Researcher: A tryptophan, just after a cysteine and a proline, stands out at this site on a thioredoxin domain-containing protein from Kickxellaceae.

The target sequence is: MKTLYALFATVLATAASAYTVLDATSFSSETQSGKWLVKYYSPTCPWSKRFAPVWEKVYTDLQDQLAPKDVFFGEVDCKAYRALCDTADIDGYPTVVFYDEGVNKGEVPGGQTYEVLANFAQGL

The starting design, a 79-residue minibinder, is: SLEQRLKDLVERVIKEHAEMLDKGYSDEDIQKFYDENKNEFEKIKNEIKRDGQETKESRDLINDFKDLGMNFDKQLRQQ

Backbone model:
Amino acid sequence: MKTLYALFATVLATAASAYTVLDATSFSSETQSGKWLVKYYSPTCPWSKRFAPVWEKVYTDLQDQLAPKDVFFGEVDCKAYRALCDTADIDGYPTVVFYDEGVNKGEVPGGQTYEVLANFAQGL
Amino acid sequence: SLEQRLKDLVERVIKEHAEMLDKGYSDEDIQKFYDENKNEFEKIKNEIKRDGQETKESRDLINDFKDLGMNFDKQLRQQ
């Protein structure tokens, strides 16, 4: 349980200030439980660069409220982990995908704005 | 060098793309700019591959350019 990891150590409390950076080794084990909003991005894509502060604000505003409900935020760098992104069935960057207990539920509709993402996350 | 030509092209396209977004250009206008550079990109890419000169950096640059093209398809579908 993701919440239990936060309770096992004082060090985990300091880690709660950052969203999860997912990679080829951690993606499955992290996303198979709980509800995950995963941002797929490329650091060289201008649309991804414009979206980054929106994503950060959603995480910063909501993570304390949502983590106890097993709703989590992660990101994948598709320049570094292209093969992982190829399996995600996404059609461009940035894309936010919802995973429910490891099941890909698809792209969050209109999920490039604060309001849409915040409302979607709070409704989980 | 071919790799330097590729780097110069890709970095210029990414920079101009970002500037056009900031200035409020339409996705169609930005796609037109991308398409104008695609012929040069393909020529350089094919020469690198033909000469056996592909490196990790040139592969990354090739992927960067292709990813921009993929994003235009996504943006146009959302209109």
């Amino acid at each position: 349980m993701k919440t239990l990891y936060a309770l096992f150590a004082t060090v985990l409390a300091t880690a709660a200030s950052a969203y999860t950076v997912l990679d080829a080794t951690s993606f499955s084990s992290e996303t198979q439980s709980g509800k995950w909003l995963v941002k797929y991005y490329s650091p060289t894509c201008p649309w991804s660069k414009r979206f980054a502060p929106v994503w950060e604000k959603v995480y910063t505003d909501l993570q304390d409220q949502l983590a106890p409900k097993d709703v989590f935020f992660g990101e994948v760098d598709c320049k570094a982990y292209r093969a992982l992104c190829d399996t995600a069935d996404i059609d461009g960057y940035p894309t936010v995908v919802f995973y429910d207990e490891g099941v890909n539920k698809g792209e969050v509709p209109g999920g490039q704005t604060y309001e849409v993402l915040a409302n979607f996350a709070q409704g989980l | 060098s071919l790799e330097q030509r590729l780097k110069d092209l890709v970095e210029r396209v990414i920079k101009e793309h970002a500037e056009m977004l900031d200035k409020g250009y339409s996705d169609e206008d930005i796609q037109k700019f991308y398409d104008e550079n695609k012929n040069e990109f393909e020529k350089i890419k094919n020469e690198i591959k033909r000469d056996g000169q592909e490196t990790k950096e040139s592969r990354d640059l090739i992927n960067d350019f292709k990813d921009l093209g993929m994003n235009f398809d996504k943006q146009l579908r959302q209109q």

How do they meet?

Modeller: All structures and outcomes here are computed predictions, not measurements. That tryptophan is the target's W47, in a helix with P46 and R50. The binder's first helix lies against this patch, while its third runs past W47 and the target's D91 to Y93 loop, forming salt bridges with target K79, R82, D91 and E107. Each variant is built on and compared with the reference, the best design so far.

Researcher: Would the replacement A18I, in the binder's first helix, make binding worse or better?

Modeller: Neither, by prediction. Alanine already touches the target's P46. Isoleucine keeps that contact and also reaches K49, but the extra reach brings no clear benefit, so alanine stays.

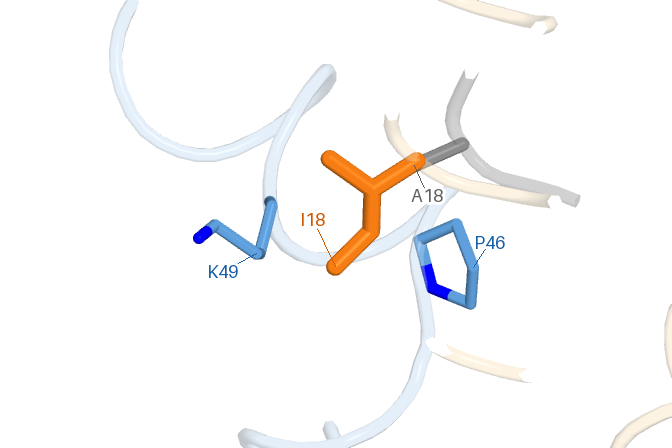
A18I is shown near target P46 and K49, with the old side chain gray, the new one orange and target residues blue. Each close-up shows one of several predicted models, with close polar atoms joined by dashes; the text follows the consensus of the predictions, so the two can differ.

Researcher: What is the net effect of M70F, in the third helix?

Modeller: No net effect on binding is predicted. Methionine lies against the target's D91 and G92, and phenylalanine extends that coverage to I90 and Y93. Covering more of the loop is apparently not enough, and methionine remains.

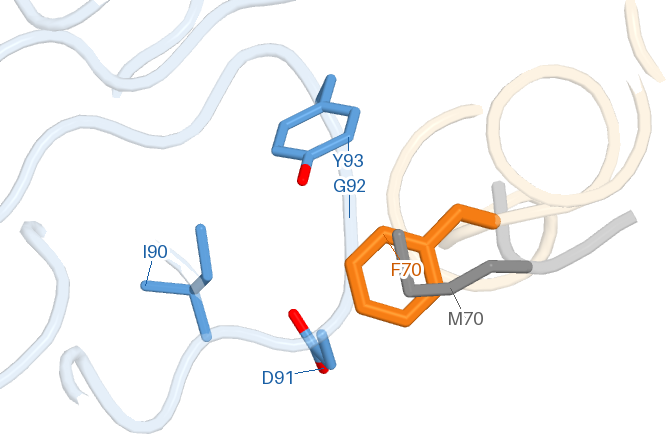
M70F is shown beside target I90, D91, G92 and Y93.

Researcher: Does R77L, further along that helix, improve recognition of the target?

Modeller: No, predicted recognition worsens. Arginine forms a salt bridge with the target's D91, which uncharged leucine cannot do. That loss is a plausible cause, though the variant's placement on the target is uncertain. Arginine is retained.

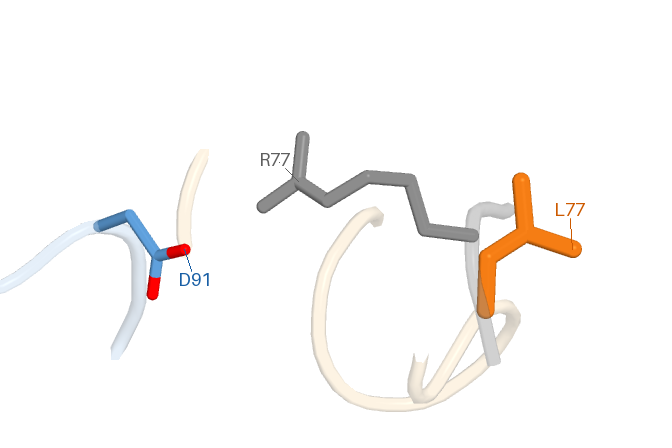
R77L is shown with target D91.

Researcher: Would D60E, also in the third helix, weaken or strengthen binding?

Modeller: Neither is expected. Aspartate only grazes the target's K79, and glutamate, with the same charge on a longer arm, finds no lasting partner. The reference is unchanged.

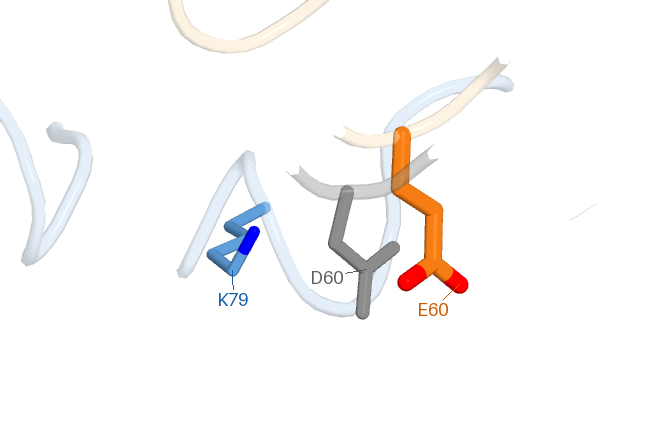
D60E is shown with target K79.

Researcher: What is the net effect of F72L, in the same helix?

Modeller: A large gain in predicted binding, making this the new reference. Phenylalanine rests against the target's W47, whereas leucine has no consistent target contact in this variant. Elsewhere, binder D22 gains a salt bridge with target R50. Perhaps the bulky ring hinders seating around W47, but the local contacts alone do not explain the gain.

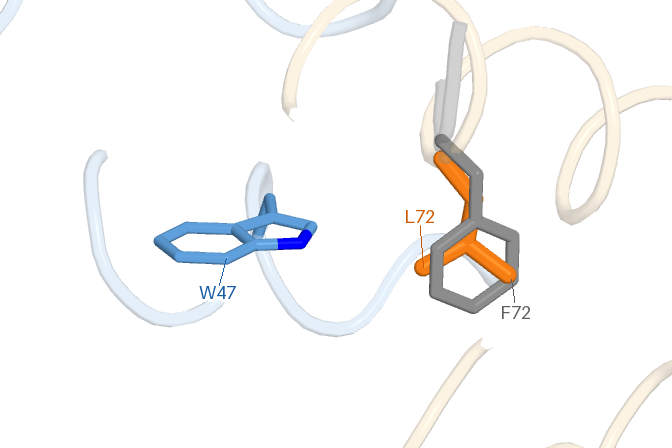
F72L is shown with target W47.

Researcher: Does L68P, a helical turn earlier, improve recognition?

Modeller: No, modelled recognition is far worse, so leucine stays. It sits against the target's P46, while the proline variant cannot be placed reliably. Proline lacks the backbone hydrogen used in helical hydrogen bonding, so it probably distorts the third helix.

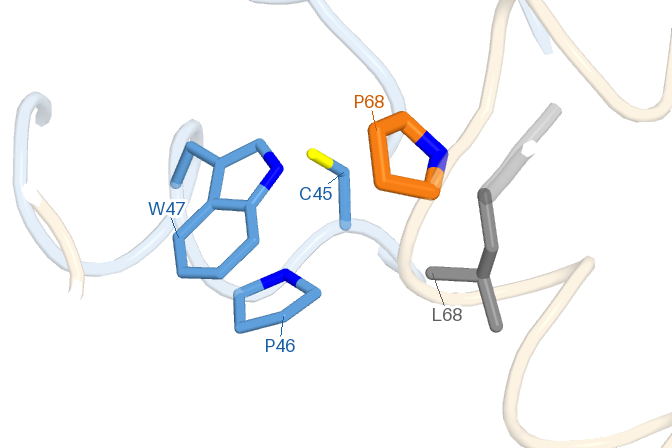
L68P is shown with target C45, P46 and W47.

Researcher: Would L68V make binding worse or better?

Modeller: Worse, in the prediction, and it is dropped. The shorter valine loses leucine's hold on target P46. Binder H17 also leaves P46, and binder D64 loses its hydrogen bond to target T44. A new backbone hydrogen bond between binder L21 and target R50, and contact between binder N71 and target C45, apparently fail to compensate. Both replacements suggest that leucine's reach and suitability for a helix matter.

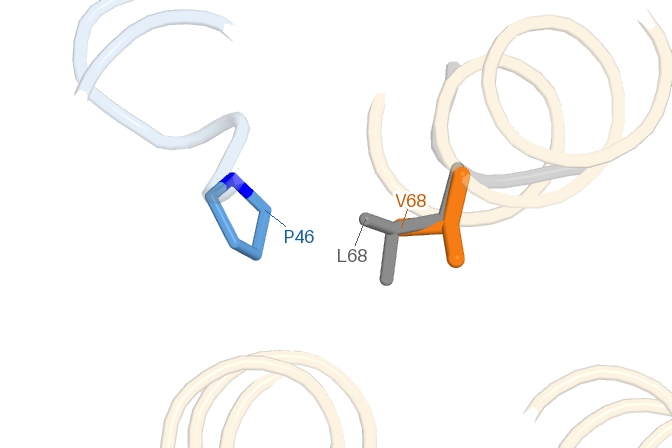
L68V is shown with target P46.

Researcher: What does L21W, in the first helix, do on balance?

Modeller: It gives a net loss in computed binding, so leucine remains. Both side chains touch the target's P46, W47 and R50. With tryptophan, binder H17 gains contact with W47 while binder A18 loses P46, suggesting that the large ring shifts its neighbours without reaching anything new itself.

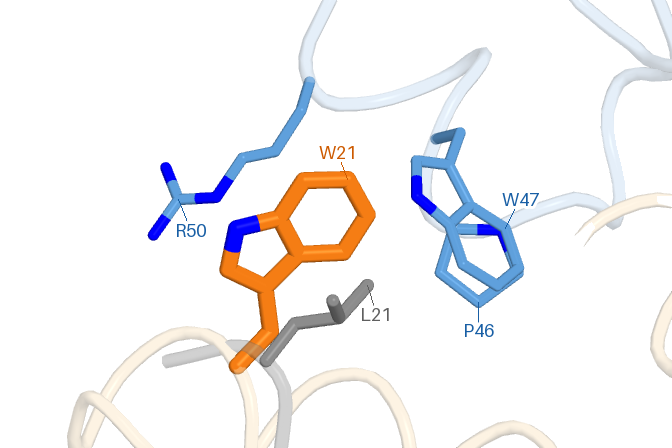
L21W is shown beside target P46, W47 and R50.

Researcher: Does D67E, in the third helix, improve recognition?

Modeller: No, recognition is predicted to worsen. Aspartate forms a salt bridge with the target's R82 and touches Y93; glutamate instead hydrogen-bonds to target S42. Binder A18 also loses target P46, and binder L21 and D22 lose their interactions with R50. The charge is the same, so the extra length probably misplaces it. Aspartate stays.

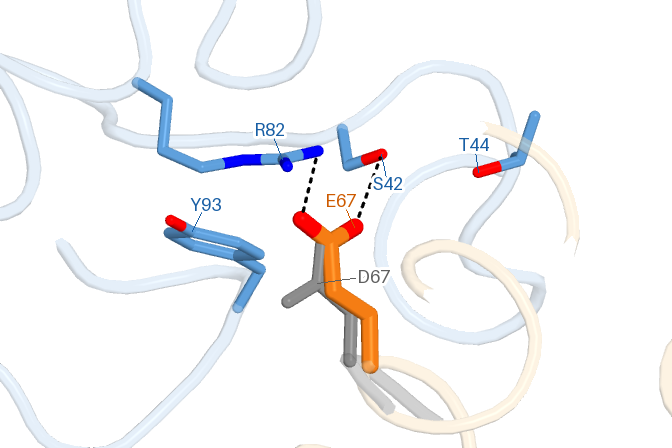
D67E is shown with target S42, T44, R82 and Y93.

Researcher: Would Q75H, later in that helix, hurt or help binding?

Modeller: Neither, as modelled. Glutamine and histidine both lie against the target's W47, and the ring offers no evident advantage. Binder N71 picks up target C45, but the reference stands.

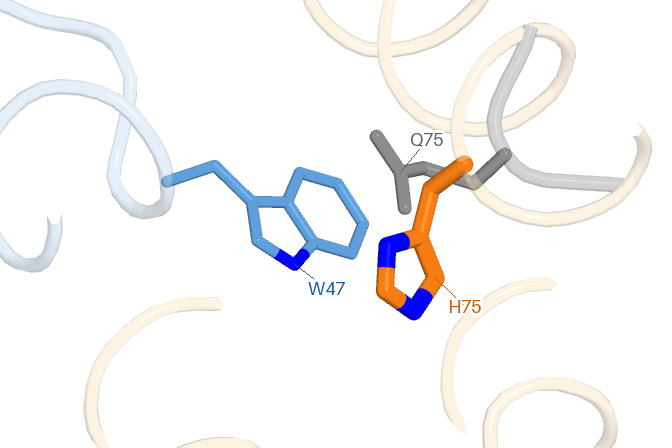
Q75H is shown beside target W47.

Researcher: What is the net effect of D67G?

Modeller: A large loss in predicted binding, so it is not kept. Glycine gives up the bridge to target R82 and the contact with Y93, and may also loosen the helix, although binder N71 gains target C45. Together with the glutamate result, this suggests that the site favors a negative charge at aspartate's particular reach.

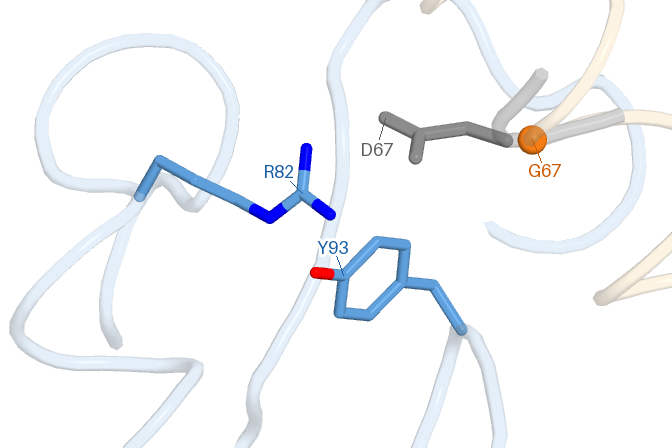
D67G is shown with target R82 and Y93.

Researcher: Does D27L, in the second helix, improve recognition?

Modeller: Yes, predicted recognition improves, and the reference becomes F72L+D27L. Either side chain only brushes the target's W47 in this comparison, but binder H17 gains contact with W47, and binder N71 with target C45. A nonpolar neighbour may suit the tryptophan better than a carboxylate, which prefers to stay in water.

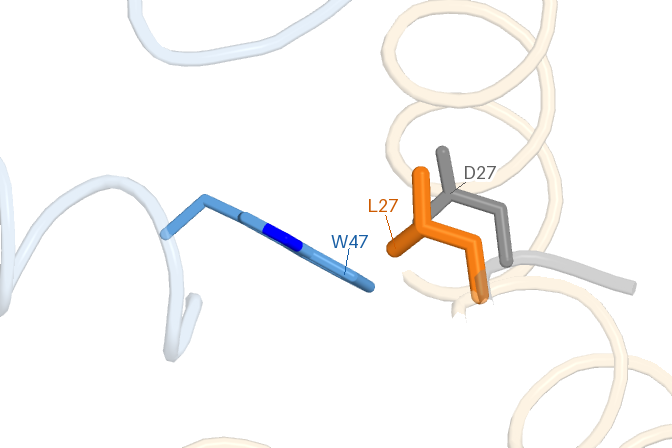
D27L is shown near target W47.

Researcher: Would D51T, also in the second helix, make binding worse or better?

Modeller: Neither, according to the prediction. Both aspartate and threonine lack any persistent contact with the target, consistent with a position outside the interface. The replacement is not carried forward.

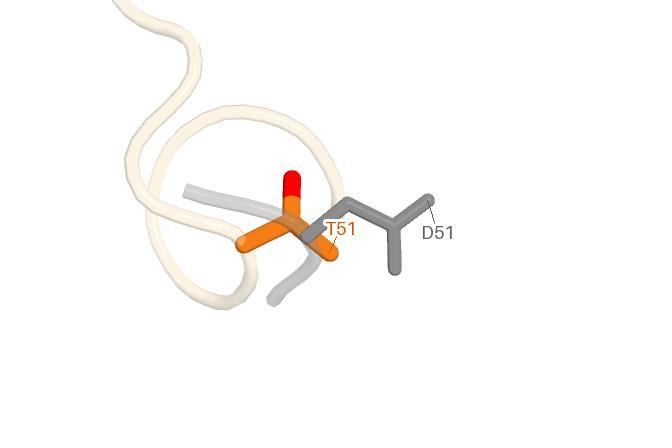
D51T is shown with no target residue close enough to draw.

Researcher: What is the overall effect of H17V, in the first helix?

Modeller: A net gain in modelled binding, so the reference is now F72L+D27L+H17V. Valine touches the target's W47 just as histidine does, and a compact nonpolar side chain may fit that ring better. Binder Q78 also gains a hydrogen bond to target Q112, though its contribution is unclear.

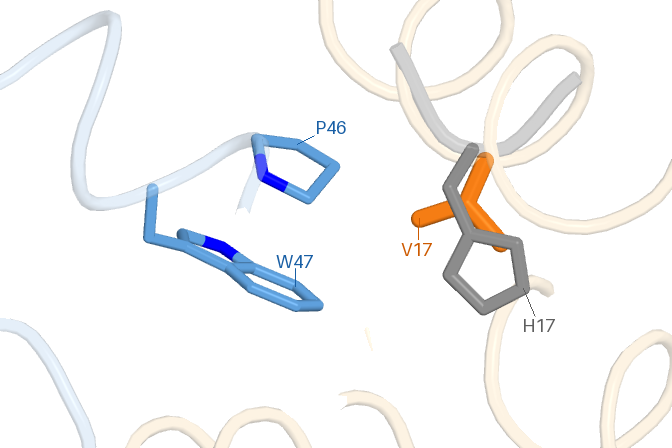
H17V is shown with target P46 and W47.

Researcher: Does neighbouring A18M improve recognition?

Modeller: No, computed recognition is about the same. Methionine keeps alanine's contact with target P46 and adds R50, while binder D64 settles against target T44. As with isoleucine, there seems to be room for a larger side chain but little reward. Alanine remains.

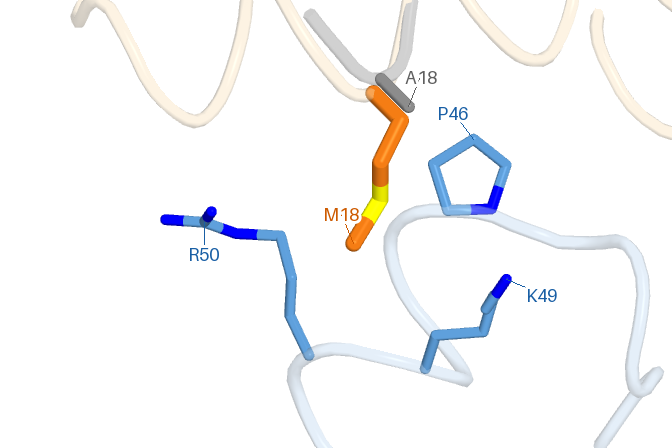
A18M is shown with target P46, K49 and R50.

Researcher: Would D22S, in the same helix, weaken or strengthen binding?

Modeller: Neither is predicted, and the reference holds. Aspartate's salt bridge with target R50 gives way to a glancing touch from serine. That bridge seems dispensable, perhaps because water competes well for both charges, so it is a doubtful explanation for the earlier F72L gain.

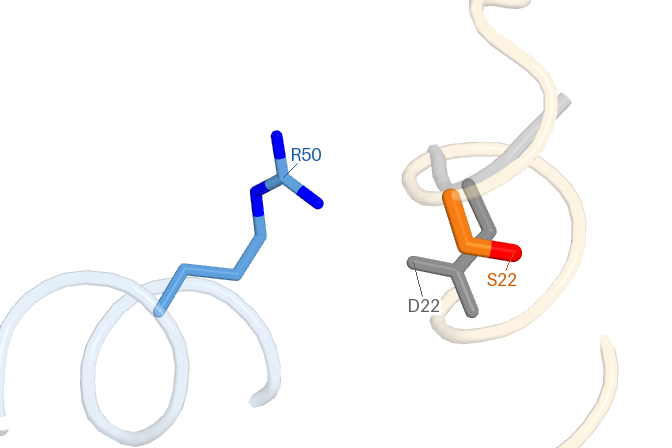
D22S is shown beside target R50.

Researcher: What is the net effect of N71L, in the third helix?

Modeller: A large loss in expected binding. Both residues nestle among the target's C45, W47, G92 and Y93, but only asparagine hydrogen-bonds to the Y93 backbone. Binder V17 and L27 also lose W47, and binder M70 loses G92. Leucine is similar in size, so the amide's hydrogen bond probably helps align the wider interface. Asparagine is kept.

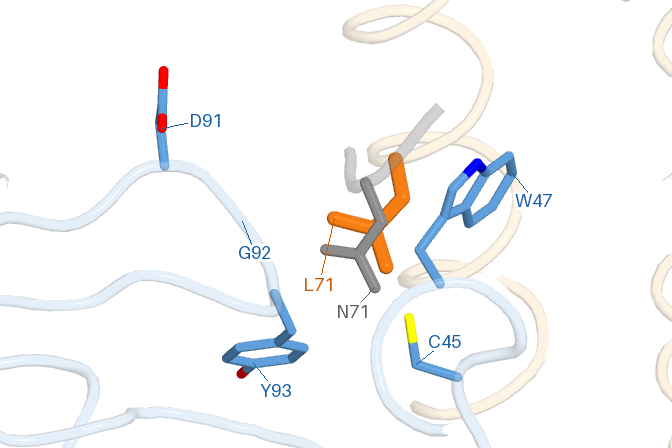
N71L is shown among target C45, W47, D91, G92 and Y93.

Researcher: Does M70K improve recognition?

Modeller: No, predicted recognition is essentially unaffected. In this reference, methionine touches the target's D91, G92 and Y93. Lysine keeps D91 and G92 but brings its positive charge near target R82, while binder D64 gains contact with target T44. Any repulsion appears small or offset. Methionine stays.

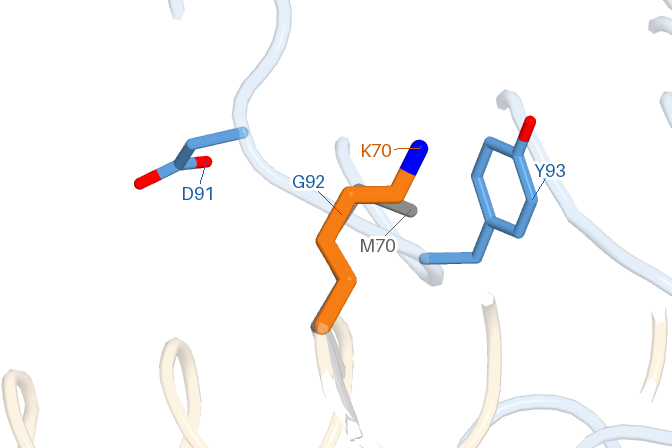
M70K is shown beside target D91, G92 and Y93.

Researcher: Would Q78A, near the binder's C terminus, make binding worse or better?

Modeller: Neither, by prediction, so the reference is retained. Glutamine hydrogen-bonds to the target's E107 and Q112, whereas alanine has no stable partner; binder D64 again gains contact with target T44. Hydrogen bonds at a helix end, where fraying is common, may be worth little.

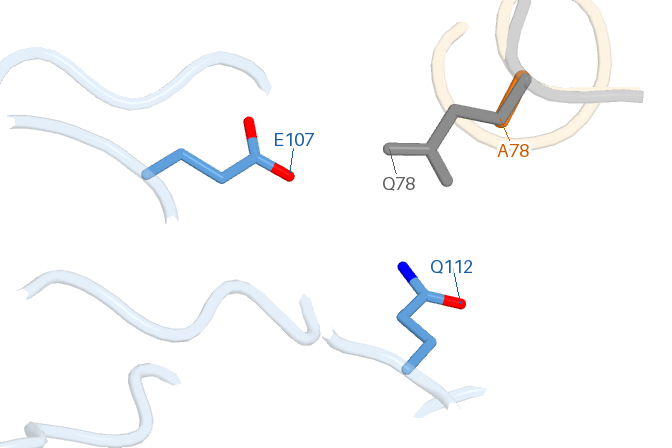
Q78A is shown with target E107 and Q112.

Researcher: Which design comes out best overall?

Modeller: H17V+D27L+F72L, whose predicted binding is far better than the starting design's. Its interface is modelled with confidence, and there all three new side chains touch the target's W47, including L27 and L72, which make little or no contact when first introduced.

Its sequence is: SLEQRLKDLVERVIKEVAEMLDKGYSLEDIQKFYDENKNEFEKIKNEIKRDGQETKESRDLINDFKDLGMNLDKQLRQQ

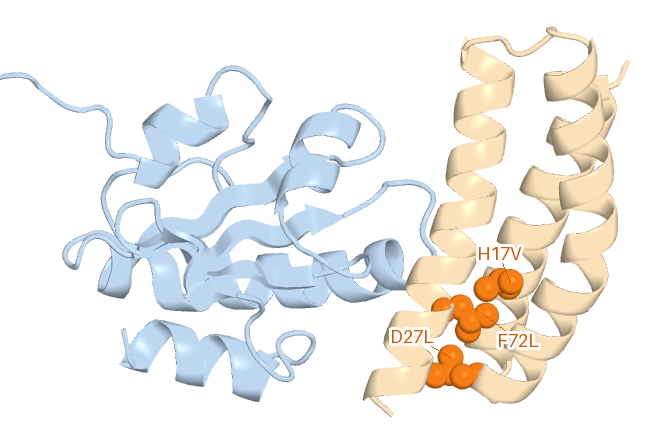
The whole final complex shows the target in pale blue and the binder in pale orange, with the H17V, D27L and F72L side chains as orange spheres.

Researcher: What does this target want from a binder?

Modeller: The predictions favor moderately sized nonpolar side chains around the target's P46 and W47: valine at binder position 17 and leucine at 21, 27, 68 and 72. They also favor well-placed polar groups on the third helix, with binder N71 hydrogen-bonding to the target's Y93 backbone, binder D67 pairing with target R82 and, with less structural certainty, binder R77 pairing with target D91.

Binder positions 18, 22, 51, 60, 70, 75 and 78 tolerate the replacements tried, so a contact gained or lost need not change predicted binding. The choices to avoid are large aromatic rings at 21 or 72, proline or the shorter valine at 68, a lengthened or missing acid at 67, and leucine in place of the polar side chains at 71 or 77.